The target is a helix-turn-helix DNA binding domain protein: MTRGKIPGMTDSPTPPTNRAVADKLGLSESGVSRLRSGDRLPSLALMQKIEAAYGWSVQGQSIARTHNDWRGAFEKVLVAADRFDDA

The starting binder is a nanobody, numbered sequentially along its chain: QLQLVESGGGLVQPGGSLRLSCEASGFIYIDLGTAWYRQAPGKQRELVAFITFLGSTKYADSVKGRFTISRDNAKNTVYLQMNSLRPEDTAIYYCAKRTYGYNDEEKYYWGKGTPVTVSS

Here is the predicted structure of the unmutated complex.
Amino acid sequence: MTRGKIPGMTDSPTPPTNRAVADKLGLSESGVSRLRSGDRLPSLALMQKIEAAYGWSVQGQSIARTHNDWRGAFEKVLVAADRFDDA
Amino acid sequence: QLQLVESGGGLVQPGGSLRLSCEASGFIYIDLGTAWYRQAPGKQRELVAFITFLGSTKYADSVKGRFTISRDNAKNTVYLQMNSLRPEDTAIYYCAKRTYGYNDEEKYYWGKGTPVTVSS
């Protein structure tokens, strides 16, 4: 077993609020809502901010866009970004 | 593809300090965070510390207050500052990076390890 548990930090954490994401990316809450719903795709500049903030590389984001999967992948990133594995 | 290189291990007296480094190179789709593990002879590999990409940290009870994990994003490097070292800290220390792939597959990439010996 290579990991331990922390209470409240499981494999299925609560997704962050639009406000938390907006603060981290320098966007309005409505801008975050549109990214998360798929109503808008990010510019290159925003992809770079997402990479710096959440660890999802610009190249990885481009791959997800090519497969029409950017929104789904973004939500997984937001849910996983602060998750610890259980041992 | 992704490679991890540990450094900073060595021989140190009890009460001493060491700083381990783990430098990552190569492609990462989603970086979920980096951990330090250790394995002493005849024992199972155990988690020592973990830092998420967002900076949240977790420590094994045996090292809390003595070890600090930190990250320098510009250098793609994660550190383990080890203070007040004890003989029972003697082990090979491995860094591991947890990633998420395009196909929803979580993967761990492991370094080769850096040995730490705490002995008079």

The site spans the target's G55–S57 loop, the neighboring helices and the acidic C-terminal tail. In the binder's CDR1, I28, Y29 and D31 hydrogen-bond to that loop through their backbones, while I30 rests on target W56 and V77. CDR2 covers target Y54, D82 and F84. In CDR3, R98, D104 and E106 form salt bridges with target D85, K76 and R83, respectively. All structures and outcomes here are computed predictions, untested by experiment.

The first candidate carries R98S: probably a worse binder, by prediction. Binder R98 pairs with target D85, though it also lies near the like-charged R83. Serine has neither the reach nor the charge for that bridge, and the mutant has no reliable placement, suggesting that the attraction outweighs the repulsion. R98 stays.

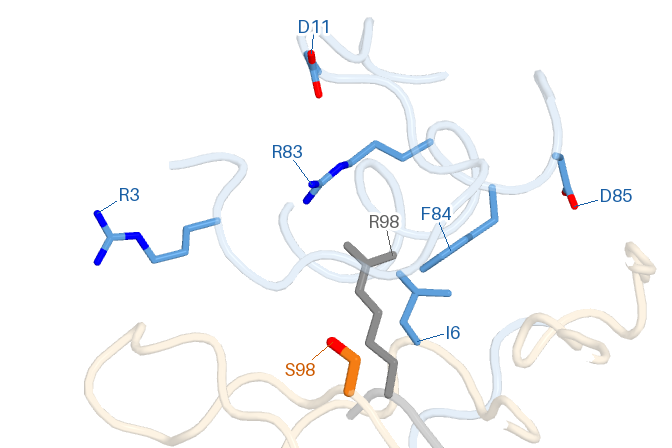
R98S near target R83, F84 and D85, with the old side chain gray, the new one orange and target residues blue. Dashes in these pictures mark polar contacts in a single prediction; only those that persist from model to model count as bonds in the text.

Due to I30F, L54I and S56A, the predicted interaction is reinforced. Binder F30 keeps target W56 and V77 and also reaches G55 and A80, while binder Y29 gains a hydrogen bond to W56. Binder I54 and A56 both give up contact with target D82. The ring may fill its hydrophobic patch well enough to offset that loss, but no mutation can be credited alone. This becomes the best design so far.

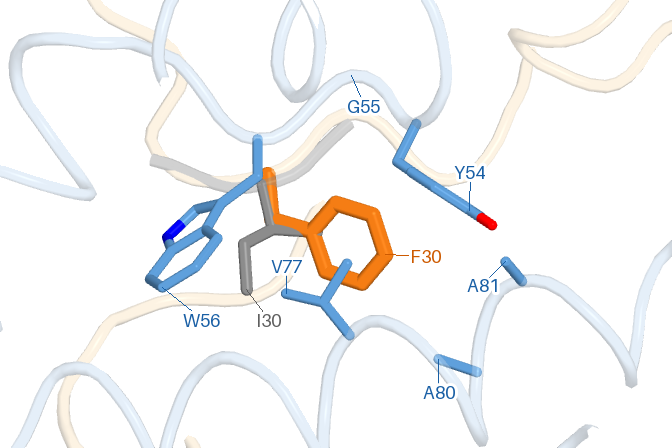
I30F beside target G55, W56, V77 and A80.

With F30L, F50A and T57H, the modelled complex seems far more loosely bound. The binder loses the F30 ring and the F50 ring that lies against target F84, while its T57 has no lasting contact to lose. No dependable pose emerges, so reduced packing is only a plausible cause. The candidate is dropped.

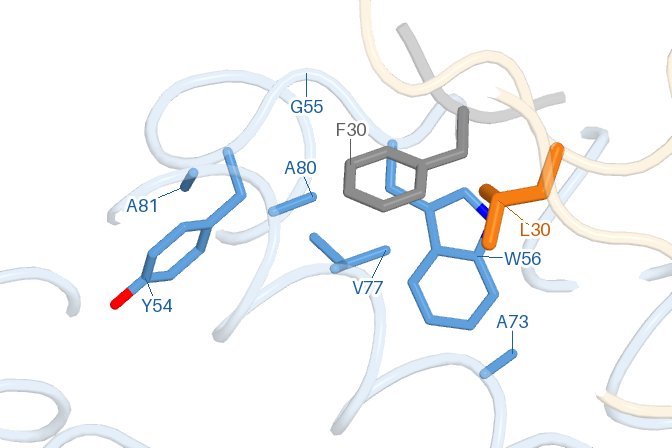
F30L among target W56, V77 and A80.

What happens to predicted binding with Y29E, T57A and Y102H is that it goes down sharply. Binder Y29 lies on target W56 and G60, and binder Y102 covers I63, A64 and H67 while hydrogen-bonding to D69. A carboxylate and a smaller, more polar ring may cover these surfaces poorly, although the new arrangement is uncertain. Both tyrosines remain.

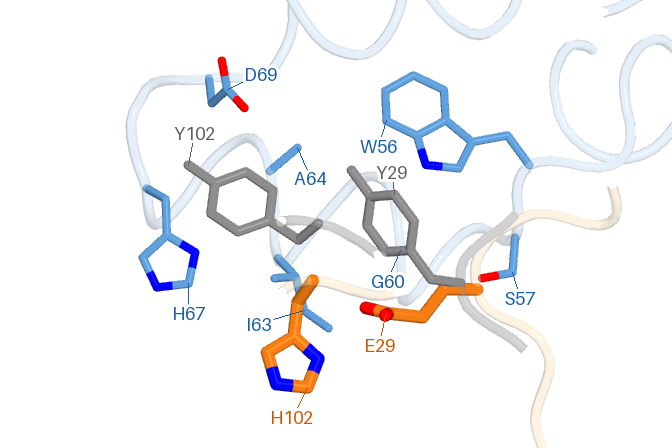
Y29E and Y102H with target W56, G60, I63, H67 and D69.

The Y29R, L32T and F53I mutant should bind the target far less avidly than the best design so far, the prediction says. Besides Y29, the binder gives up F53, which spreads over target A52 through G55, and L32, which only grazes target A80. The mutant cannot be placed with confidence, perhaps for want of flat aromatic surfaces, and is set aside.

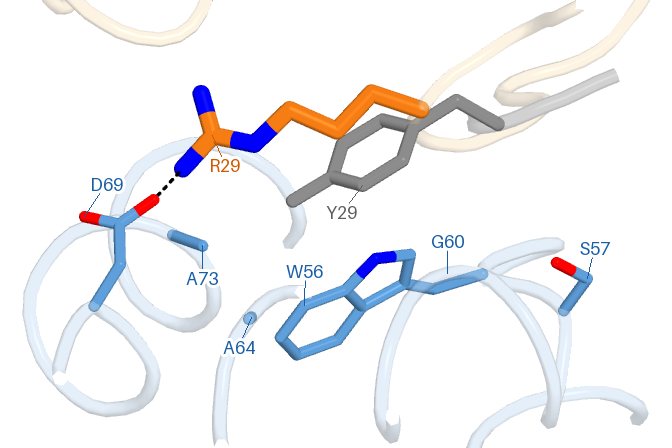
Y29R near target W56, S57 and G60.

Next come F30Q and D104I: probably a neutral change in computed binding. Binder Q30 still lies against target G55, W56 and V77 and adds hydrogen bonds to the backbone of Y54 and V77. Binder I104 trades the salt bridge with target K76 for packing. A polar side chain may thus be tolerable at binder position 30 when it finds partners, though the mutations could also offset each other. Neither is carried forward.

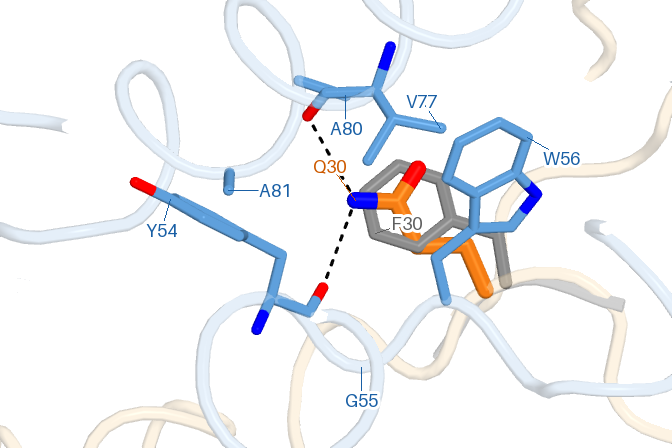
F30Q with target Y54, G55, W56 and V77.

Due to F30I, T34E and I54G, the modelled interaction is undermined. Binder I30 holds target W56 and V77 but no longer reaches G55 or A80. Binder G54 lets go of target K24 and Y54, and binder E34 adds a charge with no steady partner across the interface. Thinner packing or the new charge could be responsible, and the candidate is discarded.

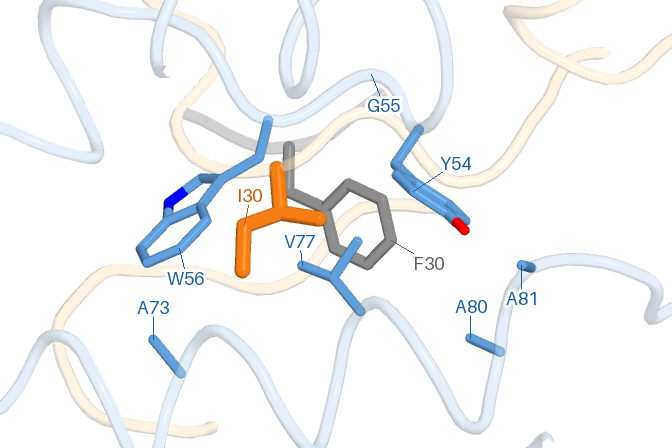
F30I beside target G55, W56, V77 and A80.

With F50L, Y100Q and Y108F, the predicted complex seems much more loosely bound. Of the binder residues replaced, F50 has the clearest contact, on target F84, whereas Y100 just brushes target K76 and Y108 has no steady partner. Losing ring-to-ring packing is a reasonable guess, but there is no trustworthy pose to confirm it. None is kept.

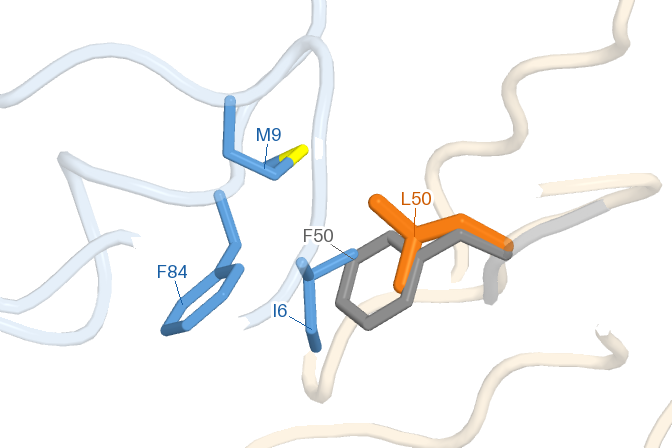
F50L laid onto the earlier design's pose, with target I6, M9 and F84.

What happens with L32I and I54G is that predicted binding goes up. Binder I32 skims target A80 as leucine does. Binder G54 gives up packing on target K24 and Y54, while nearby binder T52 gains a hydrogen bond to target D82. Glycine may let CDR2 settle against the tail, but it also appears in the losing candidate with F30I and T34E, so the credit stays with the pair. Both join the best design so far.

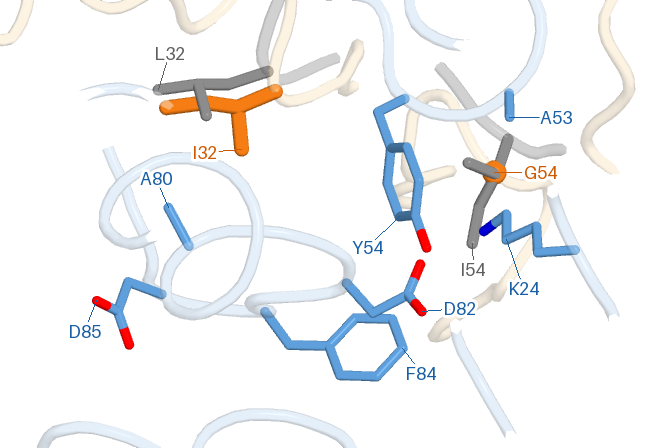
I54G and L32I with target K24, Y54, A80 and D82.

The D31F, R98H and Y108H mutant is expected to bind far less avidly than the best design so far. Binder F31 keeps the backbone hydrogen bond to target G55, but binder H98 leaves target D85 for I6, and binder H108 loses target A87. The pose shifts, separating binder T52 from target D82 and binder F50 from target F84. A loosened hold on the tail is the likely cost, and the mutations are dropped.

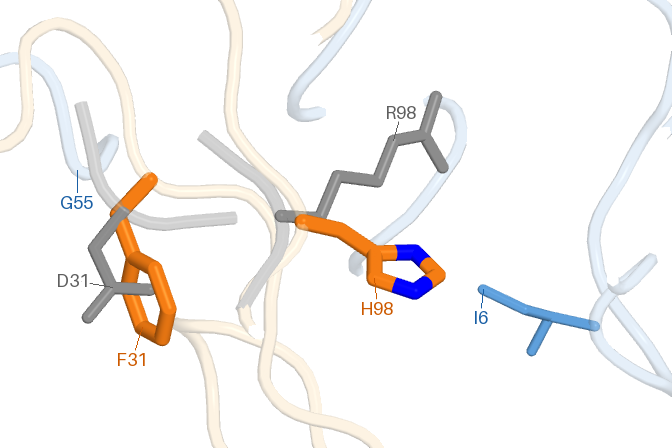
R98H and D31F with target I6 and G55, the old binder laid onto the new pose.

Y29M, F30W and F50A together: probably a far worse binder, as modelled. Methionine cannot reproduce binder Y29's ring or hydroxyl, tryptophan may crowd the patch at target W56 and V77, and alanine removes a ring from target F84. With no settled pose, these possibilities cannot be separated. The best design so far stands.

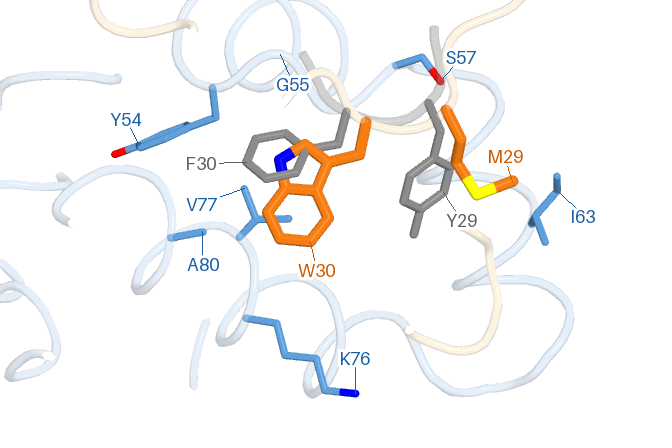
Y29M and F30W near target G55, S57, V77 and A80.

Due to F30L and R98A, the computed interaction is severely undermined. Binder L30 keeps target W56 and V77 but exchanges A80 for A73. Binder A98 cannot bridge to target D85 and meets M9 in a shifted pose, with binder T52 again parted from target D82. The resemblance to the R98H candidate suggests that arginine helps position the tail. Neither mutation is kept.

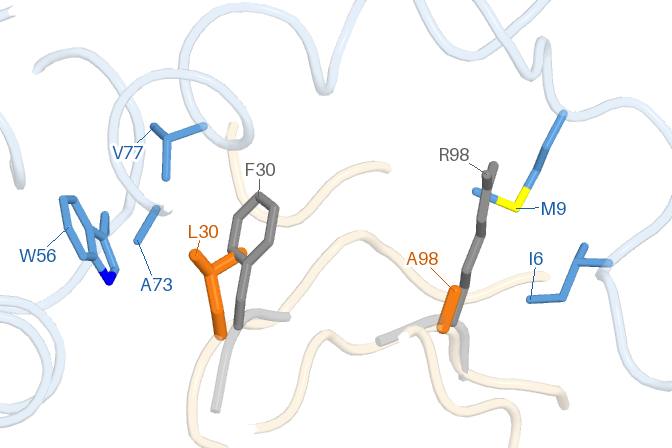
F30L and R98A with target M9, W56, A73 and V77, the old binder laid onto the new pose.

With F27I, Y29D and R98K, the complex seems far more loosely bound in the prediction. The binder loses the F27 ring on target Q59 and the Y29 ring on target W56, and its placement becomes unreliable. Lysine preserves the charge that faces target D85, but alongside such changes to CDR1 it cannot be judged as a substitute. The candidate is set aside.

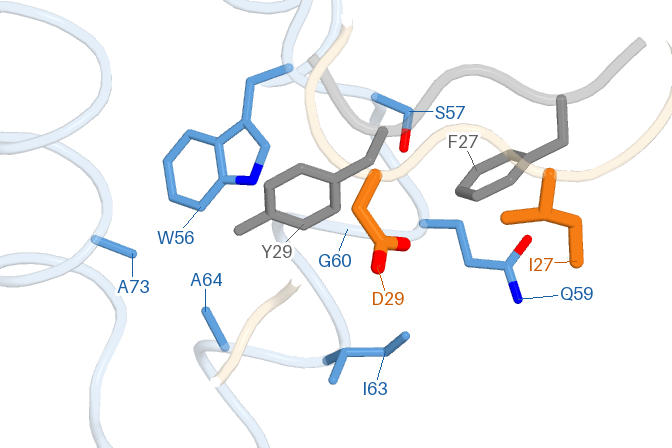
Y29D and F27I beside target W56, S57, Q59 and G60.

What happens to expected binding with Y29W alone is that it falls steeply. Binder W29 retains the backbone bonds to target S57 and the packing on W56 and G60, and even reaches I63. However, the hydrogen bond to target W56 disappears, as does the bridge from binder R98 to target D85. Aromatic bulk appears insufficient here, and tyrosine's hydroxyl or slimmer shape probably matters. Y29 stays.

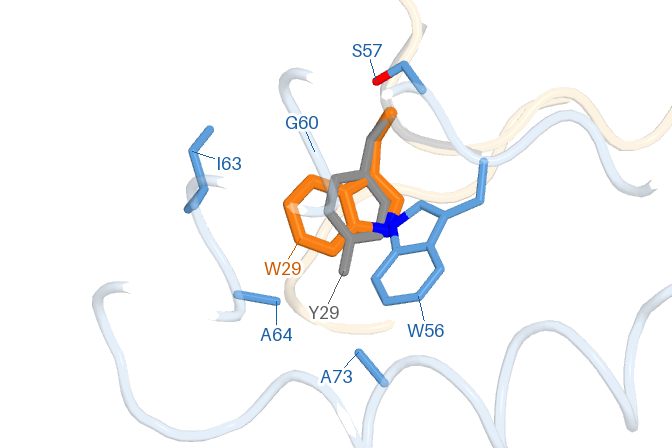
Y29W with target W56, S57, G60 and I63.

The A56K mutant is predicted to bind more avidly than the best design so far. Binder A56 touches only target F84, whereas lysine lies along both D82 and F84, and the backbone of binder G54 gains a hydrogen bond to D82. A long, positive side chain plausibly suits this aromatic and acidic stretch, although it forms no salt bridge. The mutation is carried forward.

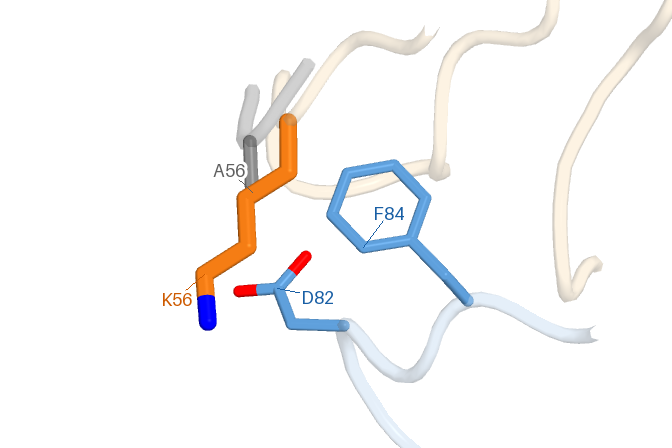
A56K beside target D82 and F84.

Then T52Y with Y108W: probably a worse binder, by computation. Binder Y52 rests on target F84 and A87 but forfeits threonine's hydrogen bond to D82, and binder W108 finds no stable contact. As the pose shifts, binder G54 loses target D82, and binder F50 and K56 lose target F84. Tyrosine may be too large for this close fit. Neither mutation is adopted.

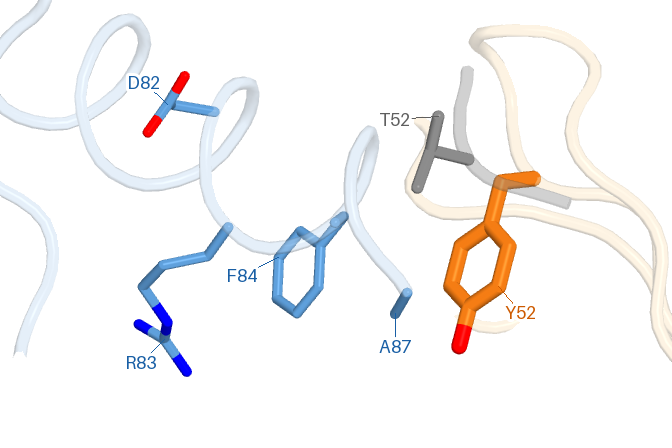
T52Y near target D82, F84 and A87.

Due to F30L, K56R and R98A, the predicted interaction is greatly undermined. Binder L30 loses target A80, binder R56 swaps its packing for a hydrogen bond to the backbone of target F84, and binder A98 again meets target M9 instead of D85. The shifted pose breaks the CDR2 hydrogen bonds to target D82. This echoes the earlier R98A candidate, so K56R need not be at fault. The candidate is dropped.

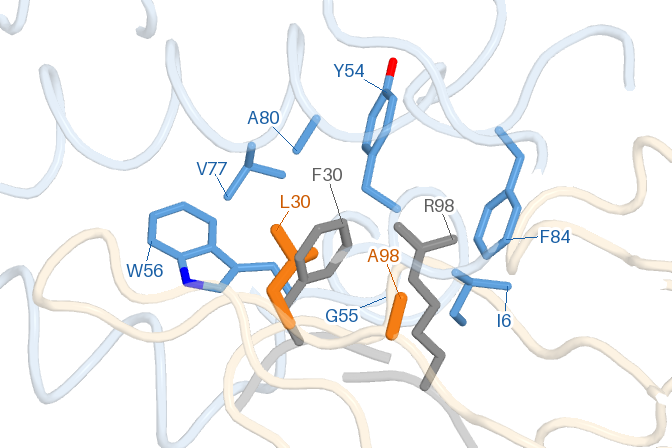
F30L and R98A with target I6, W56, V77, A80 and F84.

The best design overall carries I30F, L32I, L54G and S56K, and is predicted to bind far better than the start: QLQLVESGGGLVQPGGSLRLSCEASGFIYFDIGTAWYRQAPGKQRELVAFITFGGKTKYADSVKGRFTISRDNAKNTVYLQMNSLRPEDTAIYYCAKRTYGYNDEEKYYWGKGTPVTVSS

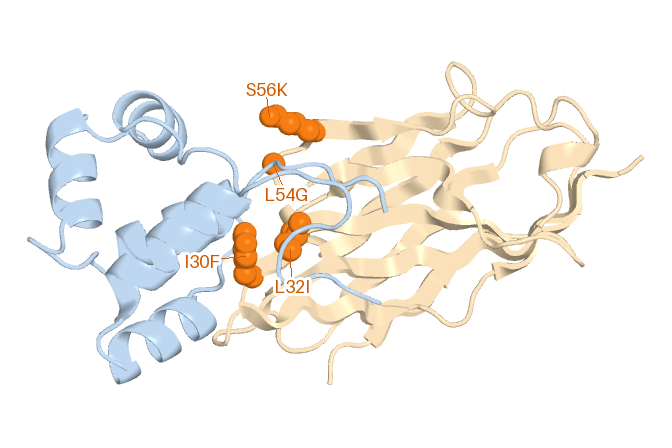
The whole final complex, with the target pale blue, the binder pale orange and side chains that differ from the start as orange spheres.

The predictions favor a binder that holds both the target's G55–S57 loop and its D82–D85 tail. At the loop, they favor CDR1 backbone pairing, with tyrosine at binder position 29 to pack and hydrogen-bond against target W56. Phenylalanine suits binder position 30, over target V77 and A80, and glutamine is a possible alternative. Binder F27, F50, F53 and Y102 supply further aromatic packing that looks worth keeping, though none is tested alone.

At the tail, the predictions favor arginine at binder position 98 to pair with target D85, a small hydrogen-bonding residue such as threonine at binder 52, and lysine at binder 56 along target D82 and F84. Glycine fits binder 54, at least alongside I32 and F30. The changes to avoid are replacing binder Y29, even with tryptophan, removing R98, adding bulk at position 52, and stripping several aromatic side chains from the interface at once.